# Designing an antibody Fv against a BED-type domain-containing protein

The target is a BED-type domain-containing protein, or possibly one domain of it: MLQINTSKVSRWDQHGREHVVQVQRKGAQRTIRCDTCGWRKNAQFLPWLKAEEHLAEEHQATVDPSAG

The starting Fv, with heavy and light chains each numbered sequentially: VH: QVQLVQSGAEVKKPGASVKVSCKASGYTLSGDFINWVRQAPGQGLEWMGWIDTNSGNTNYAQKVQGRVTMTADTSTSTAYMDLRSLRSDDTAVYYCARSLGDPQTGYYEPLTVWGQGTTVTVSS VL: DIVMTQTPLSLSVTPGQPASISCKSSQSLVASDGYTKLYWYLQKPGQPPQLLIYEADQRFSGVPDRFSGSGSGTDFTLKISRVEAEDVGIYYCMQMLQTPWTFGQGTKVEIK

Computed backbone of the complex, before any changes:
């Protein structure tokens, strides 16, 4: 029986708003979905990296706590 | 864009300790694993362990178990590797490297971002 | 621990000619999710390692298509279809199936 595993990648933009990409895994199937813009992809490989790249590129969602 | 920047070279005597820092830029340390990999002169790569930056959980290679402590400070986006009771065979370049993943299921993406390396020389 | 064995340990190649590097693991690298946890890195002189191939046969972003990975289970191959001067360095295979993560001994590739 295949387990469904759901996790998320969260990053914050310069205004302190959180942006989240949901990562769902079911066996070898991997689906990523951005909660902010509805972007969705079947990401067979590197779903976490692709989620991070989407957040940075489309929402400028990176967090630098040292810069405040 | 995502970078790991390490502290500078260290020269130590046997028995001392060294603490190497690894600062993330372009993102905040969150939901990732910082791995430490060393390379003795003329030798191959040897994994030392990782730290889960979210939970603080660590996994150390048996060869360094008991002498190493890995920590992360998410407020400064910096990971640290502290190696104690140094011996001459600890002379190496020490790299930090990041993987993303899901710690609950033990899923790890590859080491895609590496620091520039920190040379640690242990000599009397 | 999973032992990773590379052959050859050194390779001298005429520019423009192919190169092939073998990596064998002491046990299958196929995970329960069906993915193969085998990775290839290049360490150019004076640089940290850089990812070339992940999941045995997938090229990482920005890696030229002259690099290809293949293999299954315990036997893996990295091929460079036409070696260029910028390909000089030490190539490592690496497993991430179970800790400790382990690397092959490395294969030094030189231009002759």
């Amino acid at each position: 029986m295949l387990q469904i595993n759901t996790s998320k990648v969260s990053r914050w933009d310069q205004h302190g708003r959180e942006h989240v990409v949901q990562v769902q895994r079911k066996g070898a199937q991997r689906t990523i979905r951005c909660d902010t813009c509805g972007w969705r992809k079947n990401a067979q490989f590197l779903p976490w990296l692709k989620a991070e790249e989407h957040l940075a590129e489309e929402h400028q969602a990176t967090v630098d706590p040292s810069a405040g | 864009q995502v970078q790991l920047v390490q502290s500078g070279a260290e020269v130590k005597k046997p028995g001392a300790s060294v603490k190497v820092s690894c600062k993330a830029s372009g993102y905040t340390l969150s939901g990732d694993f910082i791995n430490w990999v060393r390379q003795a002169p003329g030798q191959g790569l040897e994994w030392m362990g990782w730290i889960d930056t979210n939970s603080g959980n660590t996994n150390y290679a048996q060869k360094v178990q008991g002498r190493v402590t890995m920590t992360a400070d998410t407020s400064t986006s910096t990971a640290y590797m502290d190696l104690r009771s140094l011996r001459s065979d600890d002379t190496a370049v020490y790299y930090c490297a990041r993987s993303l993943g899901d710690p609950q299921t033990g899923y790890y993406e590859p080491l895609t971002v590496w620091g520039q390396g920190t040379t640690v020389t242990v000599s009397s | 621990d999973i032992v990773m064995t590379q052959t050859p340990l050194s390779l001298s190649v005429t520019p423009g000619q192919p190169a092939s590097i073998s990596c064998k693991s002491s046990q299958s690298l196929v995970a329960s999710d069906g993915y193969t946890k085998l990775y290839w890195y290049l360490q150019k002189p004076g640089q940290p390692p850089q990812l070339l191939i992940y999941e045995a046969d997938q090229r990482f972003s920005g890696v030229p298509d002259r690099f290809s990975g293949s293999g299954s289970g315990t036997d893996f191959t990295l091929k460079i279809s036409r070696v260029e001067a910028e390909d000089v360095g030490i190539y490592y295979c690496m497993q991430m199936l179970q800790t400790p993560w382990t690397f092959g001994q490395g294969t030094k590739v030189e231009i002759k």

All structures and binding changes here come from a computer model's assessment of predicted interfaces, not from measurement.

## CDR-L1, CDR-H1 and the middle of CDR-H3

Trial 1. What does light D33Y, in CDR-L1, do to the starting design?

Prediction: Binding is much weaker. Light D33 forms a salt bridge with target R30, and with tyrosine there the model cannot place the antibody reliably. A bulky, neutral ring probably cannot replace a carboxylate beside this arginine. The starting design is kept.

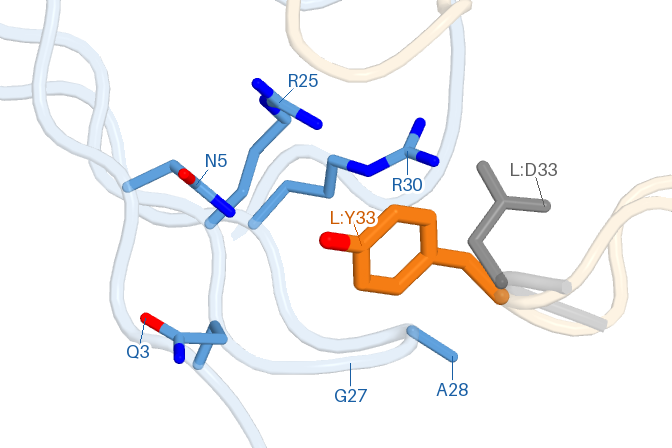
Light D33Y laid onto the earlier pose near target R25, A28 and R30, with the old side chain gray, the new one orange and target residues blue. These views use one predicted model apiece and draw its polar contacts as dashes; some don't hold up in repeat predictions, and the text doesn't count them.

Trial 2. How does heavy D32P, in CDR-H1, compare with the starting design?

Prediction: The modelled interface improves. Neither residue touches the target consistently, so contacts do not explain the gain, though proline may act by restricting the loop's shape. This variant becomes the best design so far.

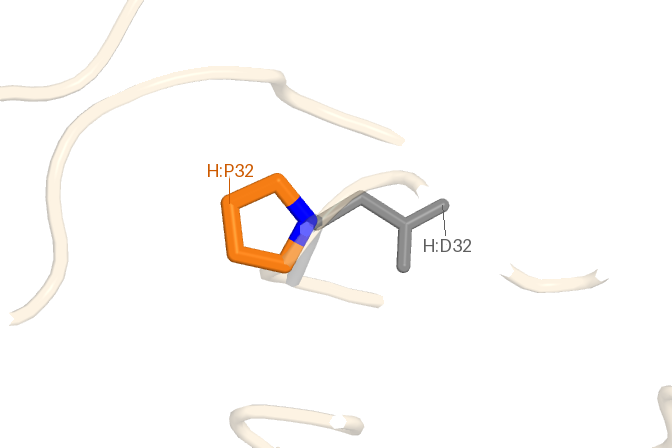
Heavy D32P, with no target residue close enough to be drawn.

Trial 3. With heavy P32 carried forward, what follows from heavy D102G in CDR-H3?

Prediction: The change is expected to reduce affinity sharply and is dropped. Heavy D102 pairs with the positive charge of target R25 and rests against target W48. Glycine has no side chain for either job, and no dependable binding arrangement emerges.

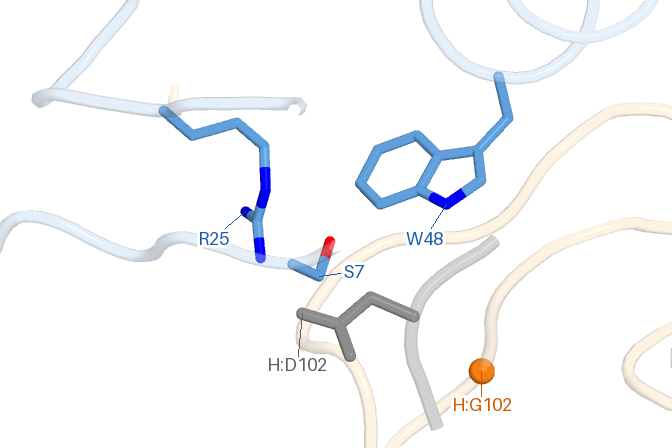
Heavy D102G laid onto the earlier pose, beside target S7, R25 and W48.

Trial 4. What about heavy D102F at the same position?

Prediction: This variant is also predicted to bind far worse, and its position on the target is uncertain. Phenylalanine could in principle stack against target W48, but it offers target R25 no negative charge. Together with the glycine result, this suggests that polar chemistry matters more here than bulk. Aspartate stays.

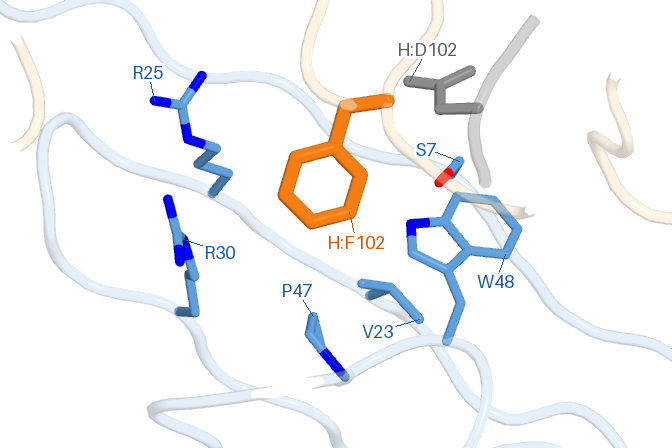
Heavy D102F among target S7, R25, R30 and W48.

## The end of CDR-H3 and the surrounding loops and framework

Trial 5. What happens when heavy P110Y in CDR-H3 is combined with light Y54F in the framework?

Prediction: The modelled interface deteriorates severely, and both changes are discarded. Heavy P110 lies against target L46, while light Y54 covers target F45 and L46. The variant has no trustworthy docking. A large ring in place of proline may crowd this hydrophobic patch or reshape the loop, but the effect cannot be separated from the loss of the light-chain hydroxyl.

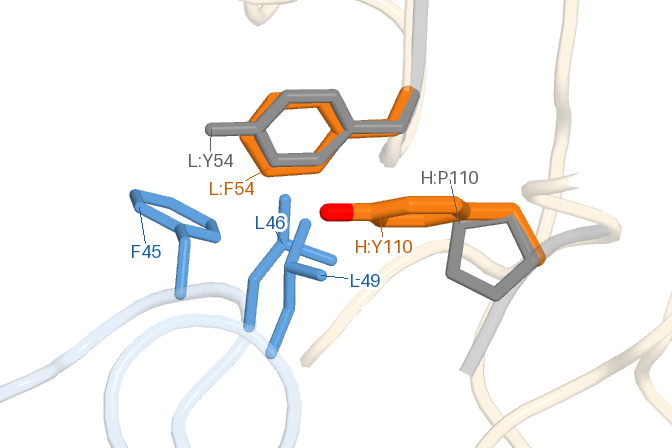
Heavy P110Y and light Y54F laid onto the earlier pose, near target F45, L46 and L49.

Trial 6. How do the adjacent CDR-H3 changes heavy E109Q and heavy P110I fare?

Prediction: Binding is far weaker, so neither is kept. Heavy E109 lies along target L46 and W48 and hydrogen-bonds to the backbone of W48 and L49, in a helix. Glutamine is a poorer acceptor for backbone NH groups, and isoleucine removes proline's constraint next to target L46. Either could explain why the model finds no convincing complex.

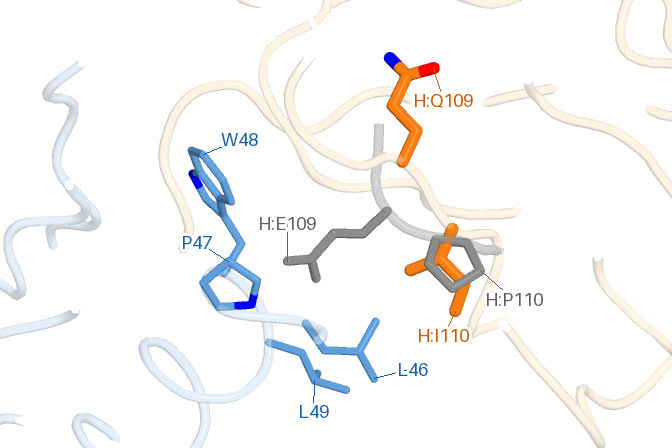
Heavy E109Q and P110I laid onto the earlier pose, beside target L46, P47, W48 and L49.

Trial 7. What is the effect of heavy T28I in CDR-H1 together with heavy G101E in CDR-H3?

Prediction: The pair is expected to reduce affinity and is set aside. Heavy T28 touches target V63 and D64 and hydrogen-bonds to the D64 backbone; I28 instead makes a backbone-to-backbone bond with target T62. Heavy G101 bonds through its backbone to target W48, which E101 only grazes.

Nearby, heavy D102 switches its salt bridge from target R25 to R30. Heavy D102 and P103 gain contacts with target W48, while heavy T105 leaves target N5. This rearrangement appears unfavorable overall, though neither change can be singled out.

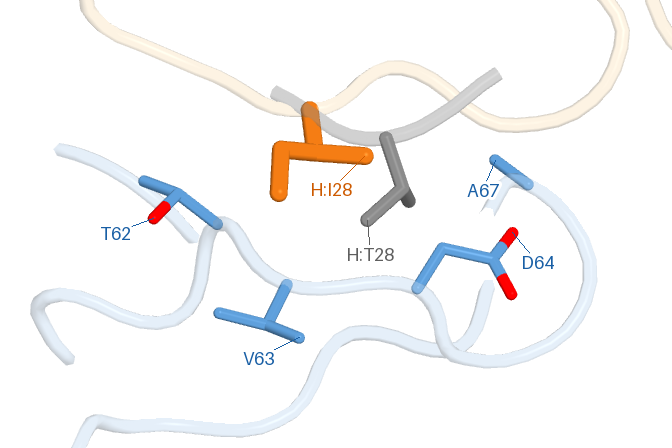
Heavy T28I next to target T62, V63, D64 and A67.

Trial 8. Where do heavy N54G in CDR-H2 and light Y54V in the framework lead?

Prediction: Binding is stronger, and both changes enter the best design so far. Heavy position 54 has no lasting target contact before or after. Light V54 keeps the tyrosine's contact with target L46 but gives up F45.

Light E55 gains a salt bridge with target R30, and heavy Y107 reaches target P47. Meanwhile heavy D102 loses its bridge to target R25, and light Y35 its bond to the target Q44 backbone. The smaller valine may let the surfaces settle differently, but the credit belongs to the pair.

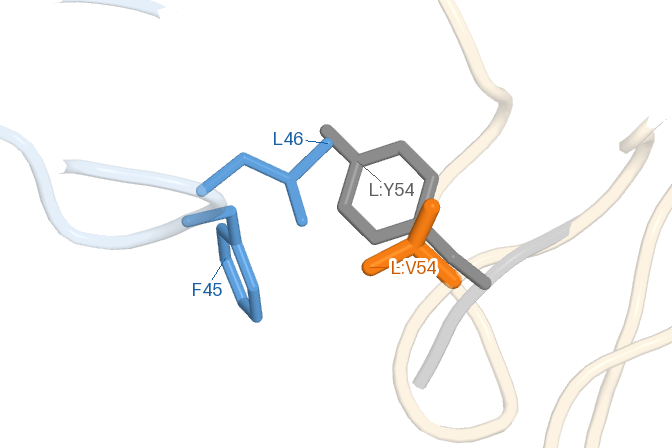
Light Y54V beside target F45 and L46.

Trial 9. What comes of heavy S30N in CDR-H1 with heavy E109I in CDR-H3?

Prediction: The design is predicted to bind much worse, with no reliable placement, and is not kept. Heavy S30 hydrogen-bonds to target D64, a fit that the longer asparagine may disturb. Isoleucine at heavy 109 cannot make glutamate's side-chain bonds to the backbone of target W48 and L49. That loss is a plausible cause, although it is not isolated.

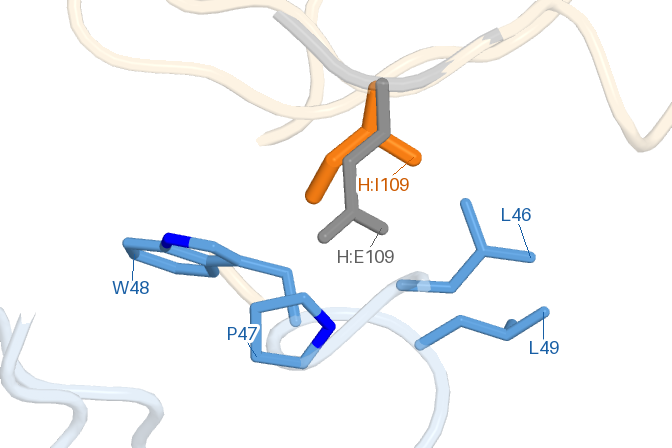
Heavy E109I laid onto the earlier pose, against target L46, P47, W48 and L49.

## The loops facing target R30 and W48

Trial 10. How does light D33S in CDR-L1 affect the best design so far?

Prediction: The modelled interface deteriorates. The salt bridge to target R30 gives way to a backbone-to-backbone bond with target A28. Heavy Y107 and light Y35 both gain hydrogen bonds to target R30, and Y35 also bonds to the target G27 backbone. However, Y107 leaves target P47, and Y35 leaves target Q44 and F45.

Since serine and tyrosine both fall short, the negative charge is probably what matters. Light D33 is retained.

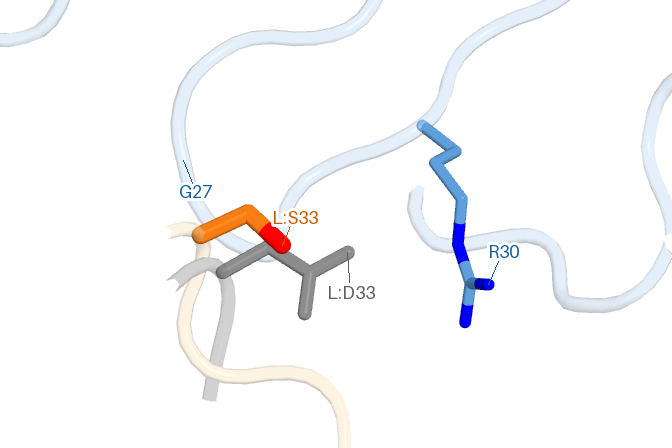
Light D33S near target G27 and R30.

Trial 11. What results from pairing heavy D102G with heavy Y107L in CDR-H3?

Prediction: A large drop in affinity is expected, and the model cannot settle on a complex. Heavy D102 now hydrogen-bonds to target S7 and touches W48, while the ring of heavy Y107 spans target R25, P47 and W48. Leucine lacks that broad, flat face, but D102G is already very damaging alone in trial 3, so leucine's own cost is unknown. Both are dropped.

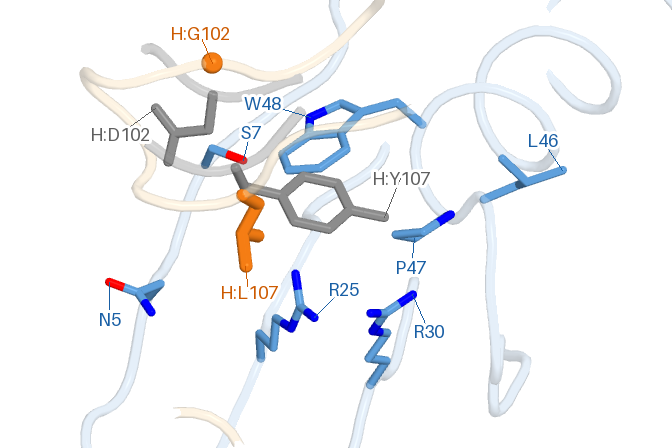
Heavy D102G and Y107L among target S7, R25, R30, P47 and W48.

Trial 12. What do light Y35H and light K37Q, both in CDR-L1, bring?

Prediction: They are expected to enhance affinity, and both join the best design so far. Light H35 preserves the tyrosine's bond to the target A28 backbone and its contact with A28 and R30. It gives up target Q44 and F45 but adds a hydrogen bond to R30.

Light K37 holds a positive charge close to that same arginine, whereas neutral Q37 merely brushes it. Relief of repulsion and the new bond are both plausible contributors, and this trial cannot separate them.

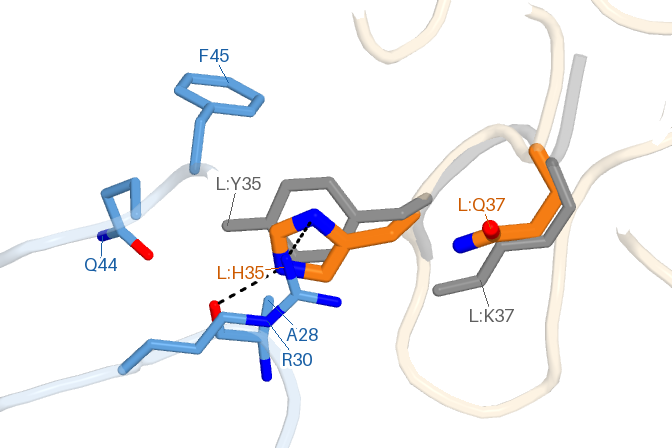
Light Y35H and K37Q near target A28, R30, Q44 and F45.

## The heavy-chain loops and CDR-L2

Trial 13. How does heavy Y27E in CDR-H1 perform alongside heavy E109Q in CDR-H3?

Prediction: Binding is much weaker, the docking is uncertain, and neither change stays. Heavy Y27 only skims target T62, though its ring may support its own loop. Heavy E109 still grips the backbone of target W48 and L49. Every variant replacing it fares very badly, which points to a need for the carboxylate, but each also carries a second change.

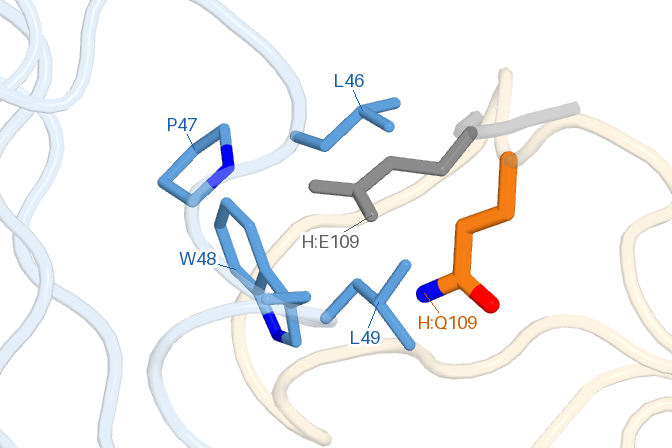
Heavy E109Q laid onto the earlier pose, next to target L46, P47, W48 and L49.

Trial 14. What is the outcome of heavy G26P in CDR-H1 plus heavy T105R in CDR-H3?

Prediction: The variant is predicted to bind worse and is set aside. Heavy R105 keeps the threonine's contact with target N5, but replaces a hydrogen bond to target R25 with a nearby like charge. Heavy P26 loses the glycine's faint touch on target T62.

Elsewhere, light V54 gains target F45, but heavy S30 and T74 lose interactions with target A67, and heavy Y107 leaves target P47. Repulsion and an altered CDR-H1 backbone may both contribute.

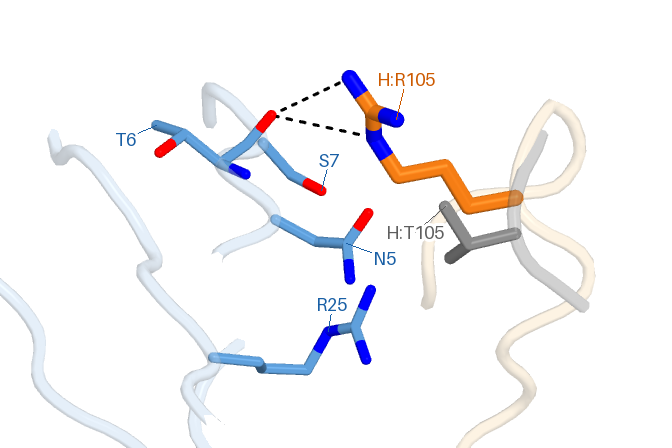
Heavy T105R beside target N5, S7 and R25.

Trial 15. What happens with heavy L29Y in CDR-H1 and heavy T53D in CDR-H2?

Prediction: Binding is essentially unchanged, and the pair is not adopted. Heavy L29 grazes target A67 and G68, and Y29 grazes D64 and A67. Heavy D53 just reaches target A67, where threonine has no consistent contact, while heavy S30 loses its hold on that residue. Such marginal contacts with the target's tail seem to matter little.

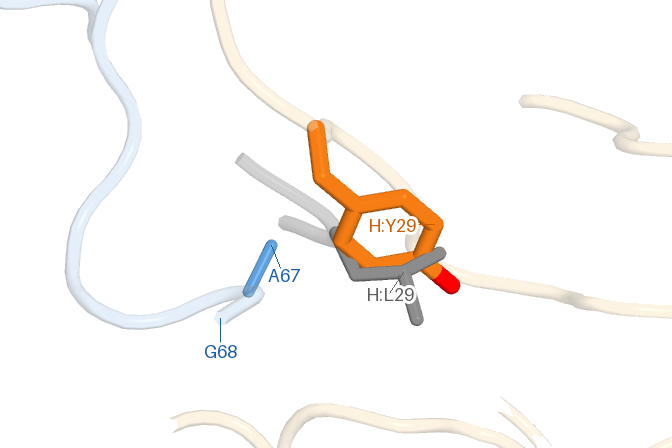
Heavy L29Y near target A67 and G68.

Trial 16. How does the design respond to heavy G26L in CDR-H1 and heavy R98G at the base of CDR-H3?

Prediction: The modelled interface deteriorates greatly, leaving no credible placement, and both changes are discarded. Heavy G26 hardly meets target T62, but heavy R98 forms a salt bridge with target E52. Glycine removes that bridge along with an unfavorable closeness to target R11. The lost bridge may dominate, although leucine could also strain CDR-H1.

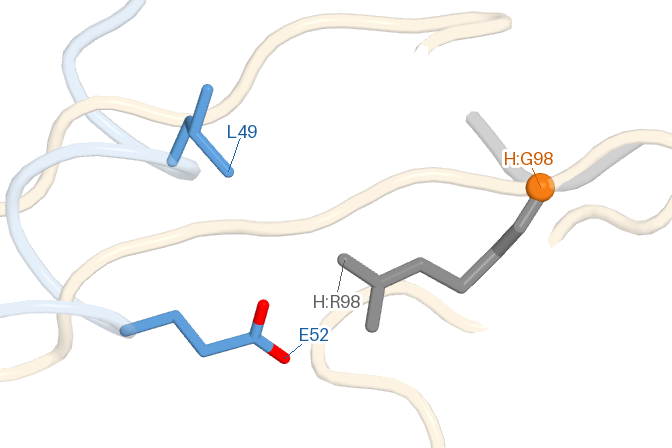
Heavy R98G laid onto the earlier pose, near target L49 and E52.

Trial 17. What does light E55Y do in CDR-L2?

Prediction: It is expected to reduce affinity substantially. Light E55 forms a salt bridge with target R30 and touches F45. Tyrosine keeps F45 and adds L46, and light H35 also gains target F45, but the bridge is gone. Farther away, heavy T74 loses target A67 and heavy T105 loses target N5. Extra hydrophobic contact apparently cannot repay these losses, so glutamate stays.

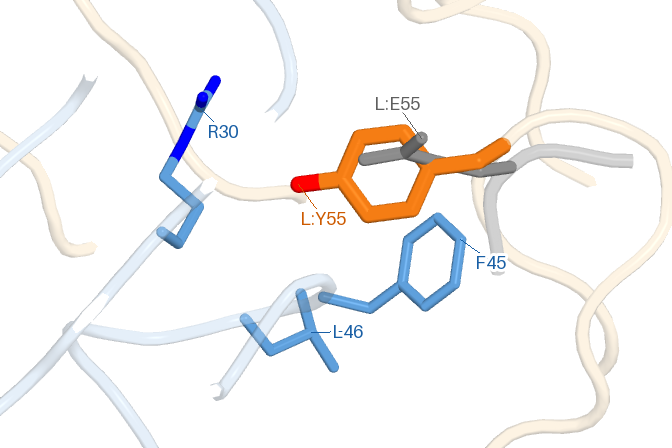
Light E55Y among target R30, F45 and L46.

Trial 18. What is the effect of heavy D102L in CDR-H3?

Prediction: Binding is far weaker, and the change is dropped. Leucine touches target S7 and W48 but cannot make the aspartate's hydrogen bond to S7. Heavy G101 also loses its backbone bond to target W48, heavy T105 leaves target N5, and heavy Y107 leaves target R25 while gaining a bond to R30. With glycine and phenylalanine also faring poorly, the compact, polar aspartate appears to help position this whole loop.

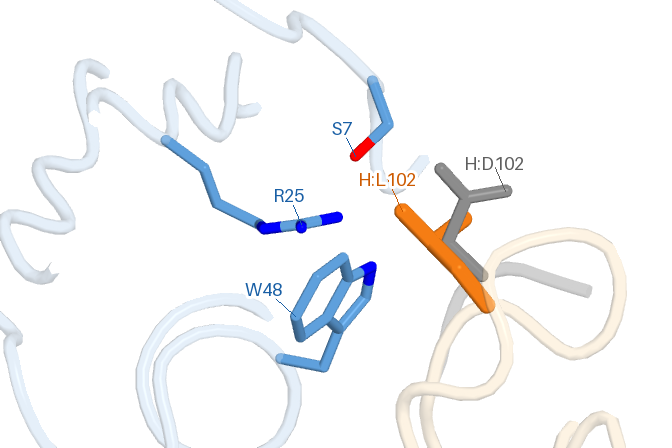
Heavy D102L beside target S7, R25 and W48.

## The whole interface

The best design overall comes from trial 12. It carries heavy D32P and N54G with light Y35H, K37Q and Y54V, has a confidently modelled interface, and is predicted to bind far better than the starting design.

Its sequence is: VH: QVQLVQSGAEVKKPGASVKVSCKASGYTLSGPFINWVRQAPGQGLEWMGWIDTGSGNTNYAQKVQGRVTMTADTSTSTAYMDLRSLRSDDTAVYYCARSLGDPQTGYYEPLTVWGQGTTVTVSS VL: DIVMTQTPLSLSVTPGQPASISCKSSQSLVASDGHTQLYWYLQKPGQPPQLLIVEADQRFSGVPDRFSGSGSGTDFTLKISRVEAEDVGIYYCMQMLQTPWTFGQGTKVEIK

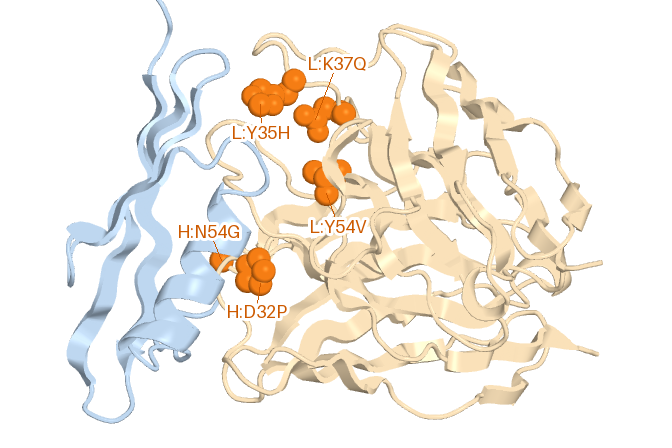
The final complex, with the target pale blue, the binder pale orange and side chains that differ from the start as orange spheres.

Around target R30, the predictions favor acidic side chains at light 33 and 55. They also favor histidine at light 35 combined with neutral glutamine at light 37.

Around target W48, they favor aspartate at heavy 102, where glycine and hydrophobic residues fare very badly. Evidence from paired changes also supports keeping heavy G101 and E109 for bonds to this helix, Y107 for its broad ring, R98 for target E52, and a neutral, polar T105 beside target R25.

Target F45, L46 and L49 form a hydrophobic patch, met by heavy L100 and P110 and light V54, Q58 and F60; a small valine suffices at light 54. At the edge, heavy T28, S30 and T74 offer hydroxyl side chains to target D64 and A67, and proline is favored at heavy 32 despite making no consistent contact.

Above all, the predictions argue against trading the acidic anchors for hydrophobic bulk, and against bringing positive charge close to target R25 or R30.